Biochemist: The target is a BrnT family toxin from Moraxellaceae: MDCLELFMIFEWDENKNRSNIQKHKVSFDQAKDIFGVQTTIFVQDEIVDGEQRWKAIGTYNGISYLLVVHTYHSDDGEEYIRIISARKLSTGELTRWLS

The starting antibody Fv, numbered sequentially along each chain: VH: EVQLVQSGAEVKKPGASVKVSCKASGFTSTNYAIHWVRQRPGQGLEWIGWIRMDDGLAMFDPKFQGKARITVDASISTAYLELSRLRSDDTAVYYCSRSWLGYWGQGTLVTVSS VL: AVVMTQTPLSLPVTLGQPASISCKSSQSLVNSYGNTKLNWFQQRPGQSPKRLIYLVSNRSSGVPDRFSGSGSGTDFTLKISRVEAEDLGVYYCWQGLIVPLTFGQGTKLEIK

Computed backbone of the complex, before any changes:
Amino acid sequence: MDCLELFMIFEWDENKNRSNIQKHKVSFDQAKDIFGVQTTIFVQDEIVDGEQRWKAIGTYNGISYLLVVHTYHSDDGEEYIRIISARKLSTGELTRWLS
Amino acid sequence: EVQLVQSGAEVKKPGASVKVSCKASGFTSTNYAIHWVRQRPGQGLEWIGWIRMDDGLAMFDPKFQGKARITVDASISTAYLELSRLRSDDTAVYYCSRSWLGYWGQGTLVTVSS
Amino acid sequence: AVVMTQTPLSLPVTLGQPASISCKSSQSLVNSYGNTKLNWFQQRPGQSPKRLIYLVSNRSSGVPDRFSGSGSGTDFTLKISRVEAEDLGVYYCWQGLIVPLTFGQGTKLEIK
């Protein structure tokens, strides 16, 4: 299926963005770019406090692959993505996710 | 209350450019996208492109590549559609829209005549 | 590009009777999260378009319940249970999934 995710409204906790930058050297601004890339993989993750989490795995700027944990909801036809965390994938992890 | 107010009608000569504005008000978030849609006289609706208001990322229908430019001034909640090298078949009503086309501006008639 | 095909393109109606409009997409409109990105719009003469239905079957605020949408995958239907005079105009389906985002050709609802 060649579905391209074209438009999302992104939101996040700015405190979590700052700590994510410090811990993983990835900002949530950078992370959101993978959601517009056709080859990005979307996988259901765990349910936390009754909320379904997802993993998005894709490449930003064509160089590194990211793993982005997020939630998704739709309201009045708009799609909302709340970014929870983002980090770079190691070579080993990348082989596992993309093979 | 949510409003999209567009700039007024334009009359242009072939070869000119035009810049149509769309000011958004009544929205609680600046994190949204604006779509542009064209309707030529007696014709259906054609999607031109969209822009995210917070970072200015834009995408277009390929048939408008080089014809249309979409920009944003987030400080005044305004998106712009610029059309260049106008031809008579660019005569149309141009709409801006938000919330997956749930809210529409009043439309801007652009007339291109020699 | 995803082609949206509406039938019929012209629909003469008698007031008070039902009307049905078909829209077929050349590709699935289901996104990665399971939502189907198909909307219906109404354009009355001389007015801006108005969204009637989003995500296949959800009525937008203020839309009368005589309008209903249904379908799945690639086949979609807009129904009006009893046509009123204010329903006359042009109806469009639209897919919001794959760039370029595309409308159907439109269906003109008019009095016989």

Structural biologist: All structures and binding outcomes here come from computation, not measurement.

Biochemist: Is light-chain V99->A, in CDR-L3, predicted to strengthen or weaken binding?

Structural biologist: Predicted to strengthen it, so we keep it. Valine makes no steady contact, whereas alanine packs against target F7. The smaller side chain may let that ring settle closer, outweighing a lost backbone hydrogen bond from heavy-chain S99 to target E78.

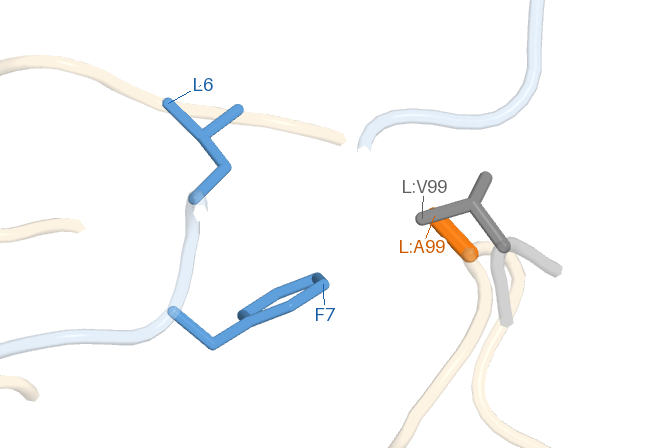
Light-chain V99->A beside target L6 and F7, with the old side chain gray, the new one orange and target residues blue. Throughout, dashed lines are the polar contacts of just the one model drawn; the text goes by what most predictions agree on, which may be fewer bonds.

Biochemist: With heavy-chain S99->I and light-chain N35->Y, is the modelled binder stronger or weaker than the best design so far?

Structural biologist: Much weaker, with no reliable pose. In CDR-H3, S99 grazes target D76 and E78; in CDR-L1, N35 hydrogen-bonds to target Y72. Bulkier replacements could crowd either spot, but their effects can't be separated.

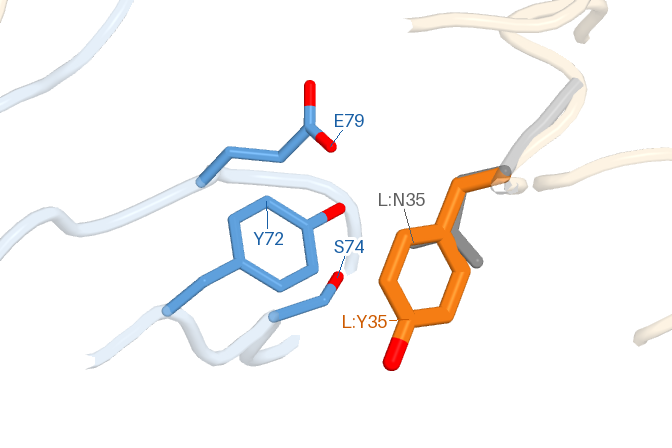
Light-chain N35->Y, laid onto the earlier design's pose, near target Y72, S74 and E79.

Biochemist: Does light-chain S32->P, in CDR-L1, improve predicted binding?

Structural biologist: Yes, and it carries forward. Serine hydrogen-bonds to target E5 and packs against F42. Proline gives up the hydrogen bonding but lies against both L6 and F42. Its nonpolar ring probably suits these greasy neighbors, and may stiffen the loop.

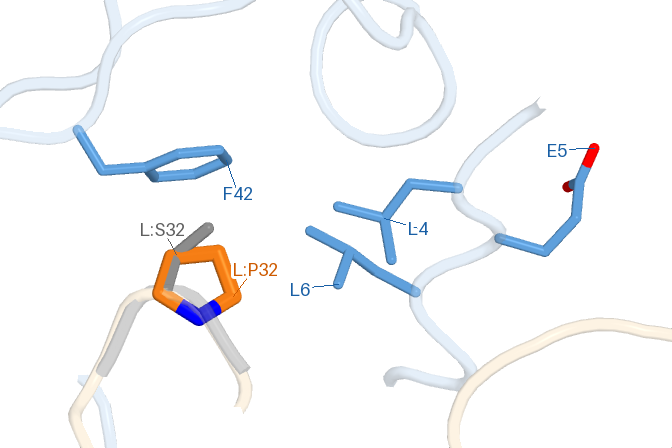
Light-chain S32->P with target L4, E5, L6 and F42.

Biochemist: What do heavy-chain L101->K and light-chain I98->V do together?

Structural biologist: They leave predicted binding unchanged. In CDR-H3, lysine forms salt bridges with target D75 and E78 where leucine had no steady contact, and heavy-chain R98 also pairs with E78. However, heavy-chain R52 loses its hydrogen bond to target M8, heavy-chain W100 leaves target F7, and the valine gives up isoleucine's packing on target L4. Gains and losses may cancel.

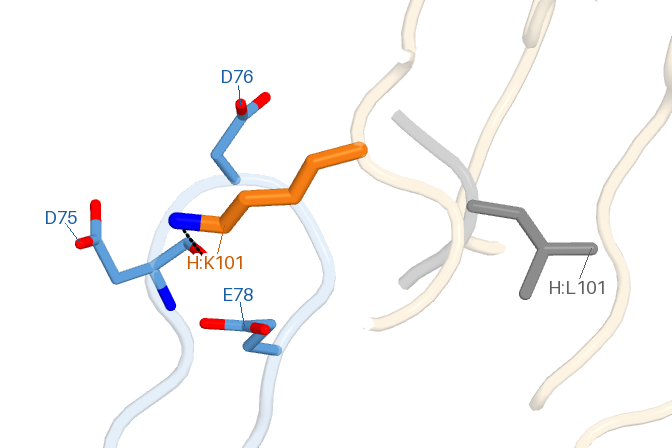
Heavy-chain L101->K with target D75, D76 and E78.

Biochemist: Is light-chain I98->V alone expected to make a stronger binder?

Structural biologist: No, it should bind about as well. This CDR-L3 residue trades packing on target L4 for D2, suggesting a loose fit near the target's N terminus.

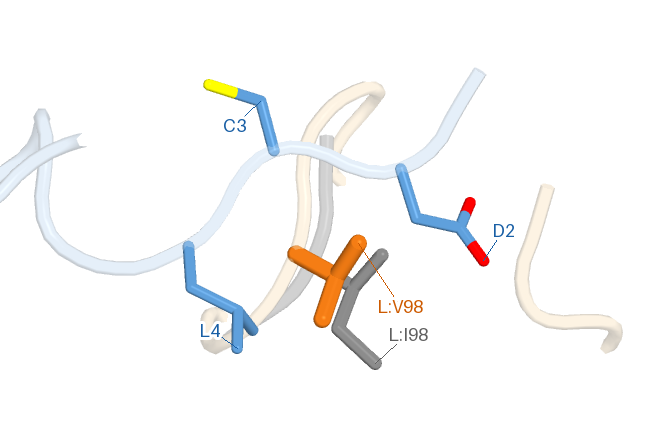
Light-chain I98->V with target D2, C3 and L4.

Biochemist: Does heavy-chain Y103->R, in CDR-H3, strengthen or weaken binding?

Structural biologist: Neither; predicted binding holds level. Tyrosine only brushes target D76, and arginine finds no steady partner, despite the acid nearby.

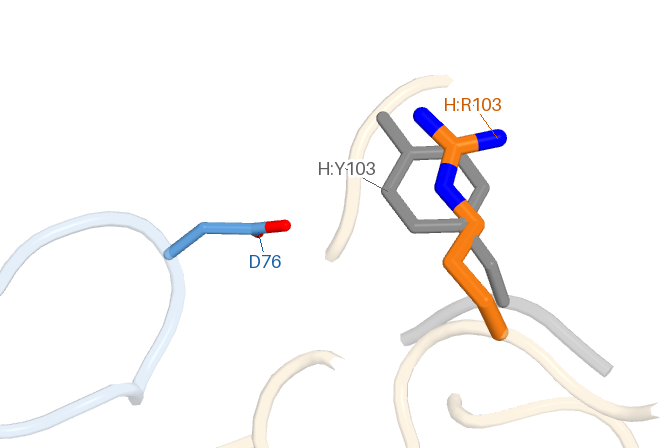
Heavy-chain Y103->R near target D76.

Biochemist: Stronger or weaker with light-chain L97->Y, in CDR-L3?

Structural biologist: Equivalent, in the prediction. Both side chains rest on target L4, so the ring apparently just replaces leucine's hydrophobic surface.

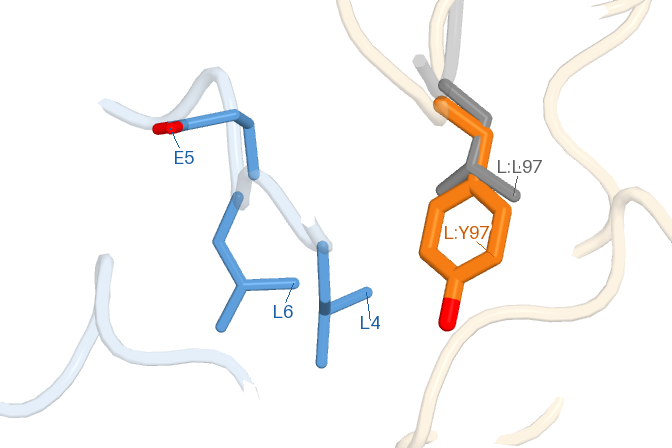
Light-chain L97->Y with target L4, E5 and L6.

Biochemist: Is light-chain Y33->D, in CDR-L1, an improvement?

Structural biologist: No, a large predicted regression, with no dependable pose. Tyrosine nestles among target M8, F42, W54, H70, Y72 and I81, and hydrogen-bonds to H70. Aspartate would probably underfill this largely hydrophobic pocket and put a charge in it.

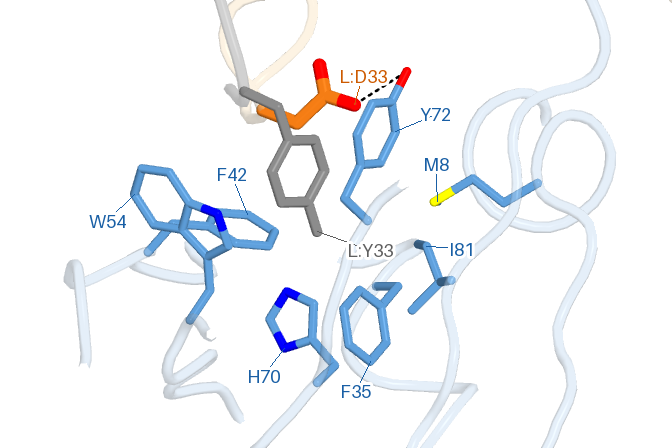
Light-chain Y33->D with target M8, F35, F42, W54, H70, Y72 and I81.

Biochemist: What does light-chain Y33->Q do?

Structural biologist: It severely impairs predicted binding, again leaving the pose uncertain. Glutamine is neutral and can hydrogen-bond, so charge alone can't explain both results. The pocket seems to need the ring's broad surface.

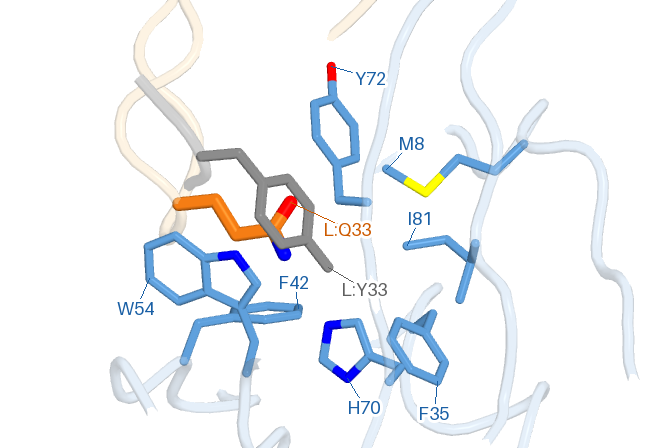
Light-chain Y33->Q with target M8, F35, F42, W54, H70, Y72 and I81.

Biochemist: Do heavy-chain R52->A and light-chain N31->V give a stronger binder?

Structural biologist: No, the prediction is far weaker, without a trustworthy pose. In CDR-H2, R52 hydrogen-bonds to the backbone of target M8 and packs on F10, though it lies near like-charged K32. In CDR-L1, N31 hydrogen-bonds to target Y72 and E79. Neither new side chain can make such bonds, and either loss could be responsible.

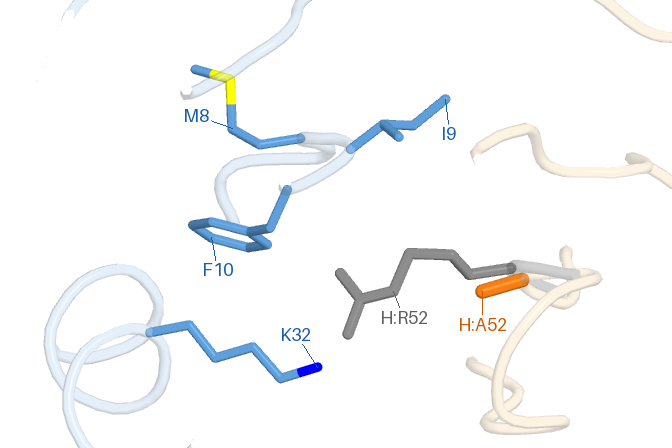
Heavy-chain R52->A, laid onto the earlier design's pose, near target M8, I9, F10 and K32.

Biochemist: Which way does heavy-chain Y32->S, in CDR-H1, move binding?

Structural biologist: Neither way, as modelled. Slight contact with target I9 gives way to a hydrogen bond with E78, which may gain little over bonding to water.

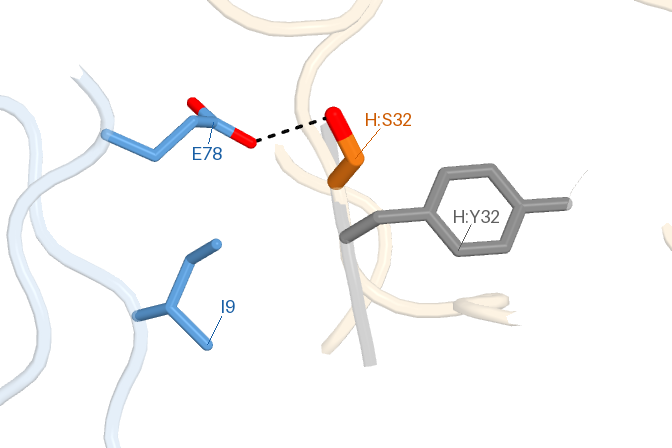
Heavy-chain Y32->S with target I9 and E78.

Biochemist: Stronger or weaker with light-chain I98->V and L101->T, both in CDR-L3?

Structural biologist: They are predicted to bind equivalently to the best design so far. Position 98 shifts from target L4 to E5, while threonine keeps leucine's contact with target F7, which seems not to require a long side chain.

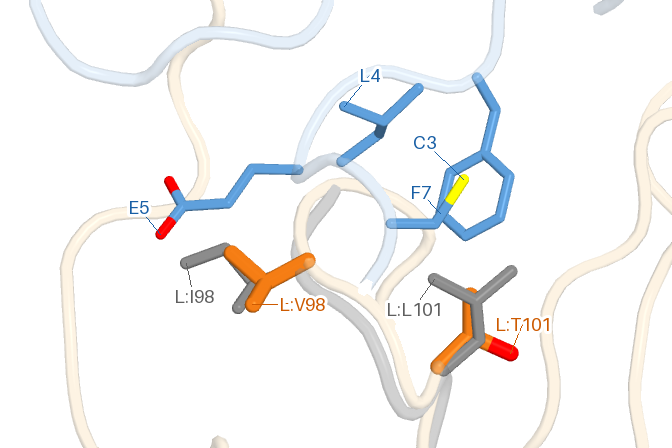
Light-chain I98->V and L101->T with target C3, L4, E5 and F7.

Biochemist: Does heavy-chain N31->R, in CDR-H1, improve binding?

Structural biologist: No; predicted binding is neither better nor worse. Arginine preserves the packing on target I9 and the hydrogen bond to F10's backbone. It also touches E11, but forms no salt bridge.

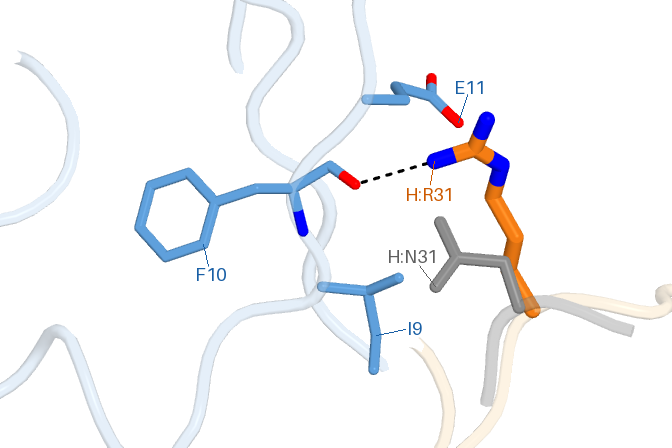
Heavy-chain N31->R with target I9, F10 and E11.

Biochemist: What about heavy-chain A33->G, in CDR-H1, with light-chain L97->N?

Structural biologist: They sharply impair predicted binding. Glycine skims target E78 instead of I9, asparagine still meets target L4, and heavy-chain S99 and Y103 gain hydrogen bonds to target E78 and D76. These contacts don't explain the drop, though a polar amide may suit L4 poorly.

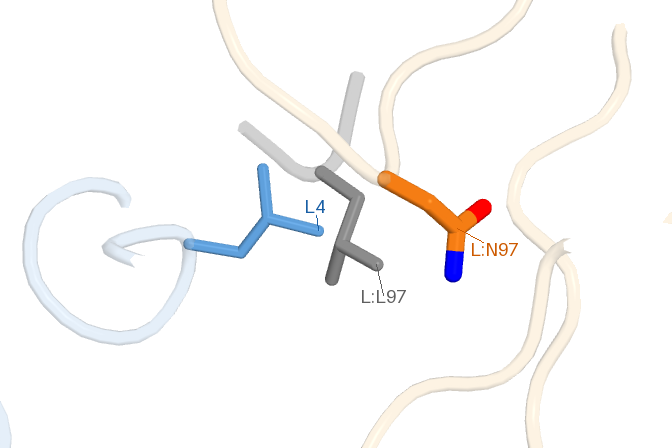
Light-chain L97->N beside target L4.

Biochemist: Is heavy-chain A33->G with light-chain L97->I a stronger binder?

Structural biologist: No, it is expected to match the best design so far. Glycine stays lightly against target I9, isoleucine packs on L4, and light-chain K37 gains a hydrogen bond to the backbone of target G77. Since glycine is tolerated here, asparagine is the likelier problem in the previous trial.

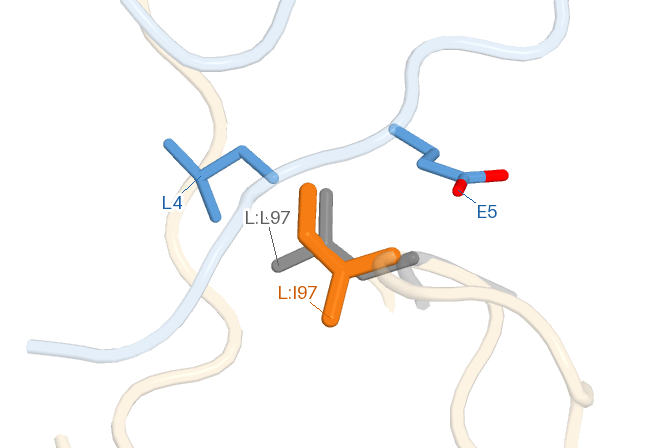
Light-chain L97->I with target L4 and E5.

Biochemist: Does light-chain N31->Y strengthen or weaken binding?

Structural biologist: It is predicted to weaken it greatly. Tyrosine abandons the hydrogen bonds to target Y72 and E79 and packs on L4 and M8, while light-chain Y33 loses touch with M8. New heavy-chain hydrogen bonds to target D76 and E78 don't compensate. Asparagine's compact polar contacts appear important, consistent with the earlier valine-containing variant.

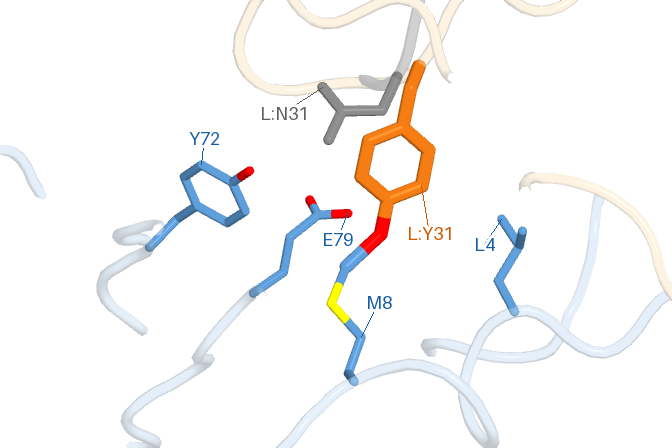
Light-chain N31->Y with target L4, M8, Y72 and E79.

Biochemist: Stronger or weaker with heavy-chain S29->G and light-chain L101->S?

Structural biologist: A stronger binder by prediction, and both are kept. Position 29, in CDR-H1, has no steady contact either way, and serine retains leucine's contact with target F7. Heavy-chain H35 and D54 now pack on target F7 and F10, and light-chain K37 bonds to the backbone of G77, while other contacts with target L4, M8 and I9 go. F7 may sit better, but neither substitution can be credited alone.

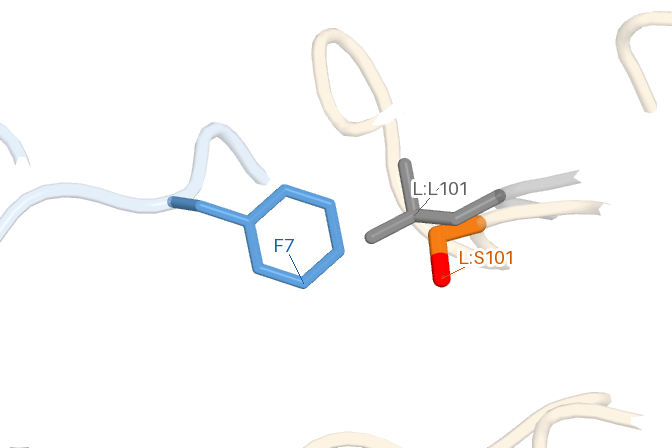
Light-chain L101->S beside target F7.

Biochemist: Which design comes out best overall?

Structural biologist: The one carrying light-chain V99->A, S32->P and L101->S with heavy-chain S29->G. It has a confidently modelled interface and far better predicted binding than the start: VH: EVQLVQSGAEVKKPGASVKVSCKASGFTGTNYAIHWVRQRPGQGLEWIGWIRMDDGLAMFDPKFQGKARITVDASISTAYLELSRLRSDDTAVYYCSRSWLGYWGQGTLVTVSS VL: AVVMTQTPLSLPVTLGQPASISCKSSQSLVNPYGNTKLNWFQQRPGQSPKRLIYLVSNRSSGVPDRFSGSGSGTDFTLKISRVEAEDLGVYYCWQGLIAPSTFGQGTKLEIK

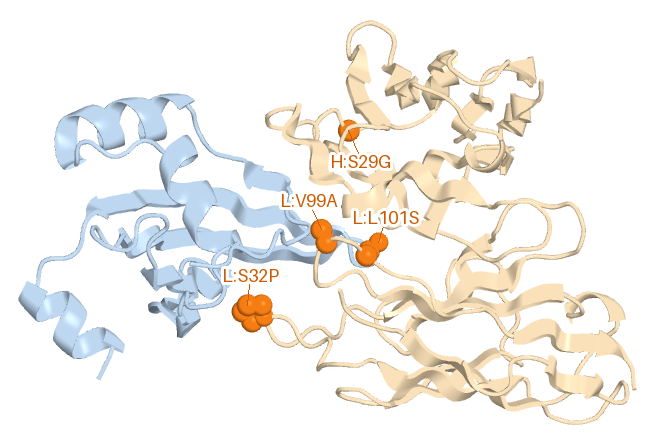
The final complex, with the target pale blue, the binder pale orange and side chains differing from the start as orange spheres.

Biochemist: What does this target want from a binder?

Structural biologist: The predictions favor tyrosine at light-chain 33, filling the pocket around target F42, W54 and H70, with proline beside it and asparagines at 31 and 35 bonding to target Y72. Around target F7, they favor small residues at light-chain 99 and possibly 101, alongside the rings of heavy-chain H35, W47, W50 and W100.

The best model also pairs charges: heavy-chain D54 and D55 with target K32, and light-chain K37 and R51 with target E79 and D76. Heavy-chain R52 holds the backbone of target M8. Adding further positive residues brings no predicted gain.

The predictions argue against smaller polar residues at light-chain 33, against losing the hydrogen bonds at light-chain 31 and, less certainly, against asparagine in place of a hydrophobic residue at light-chain 97.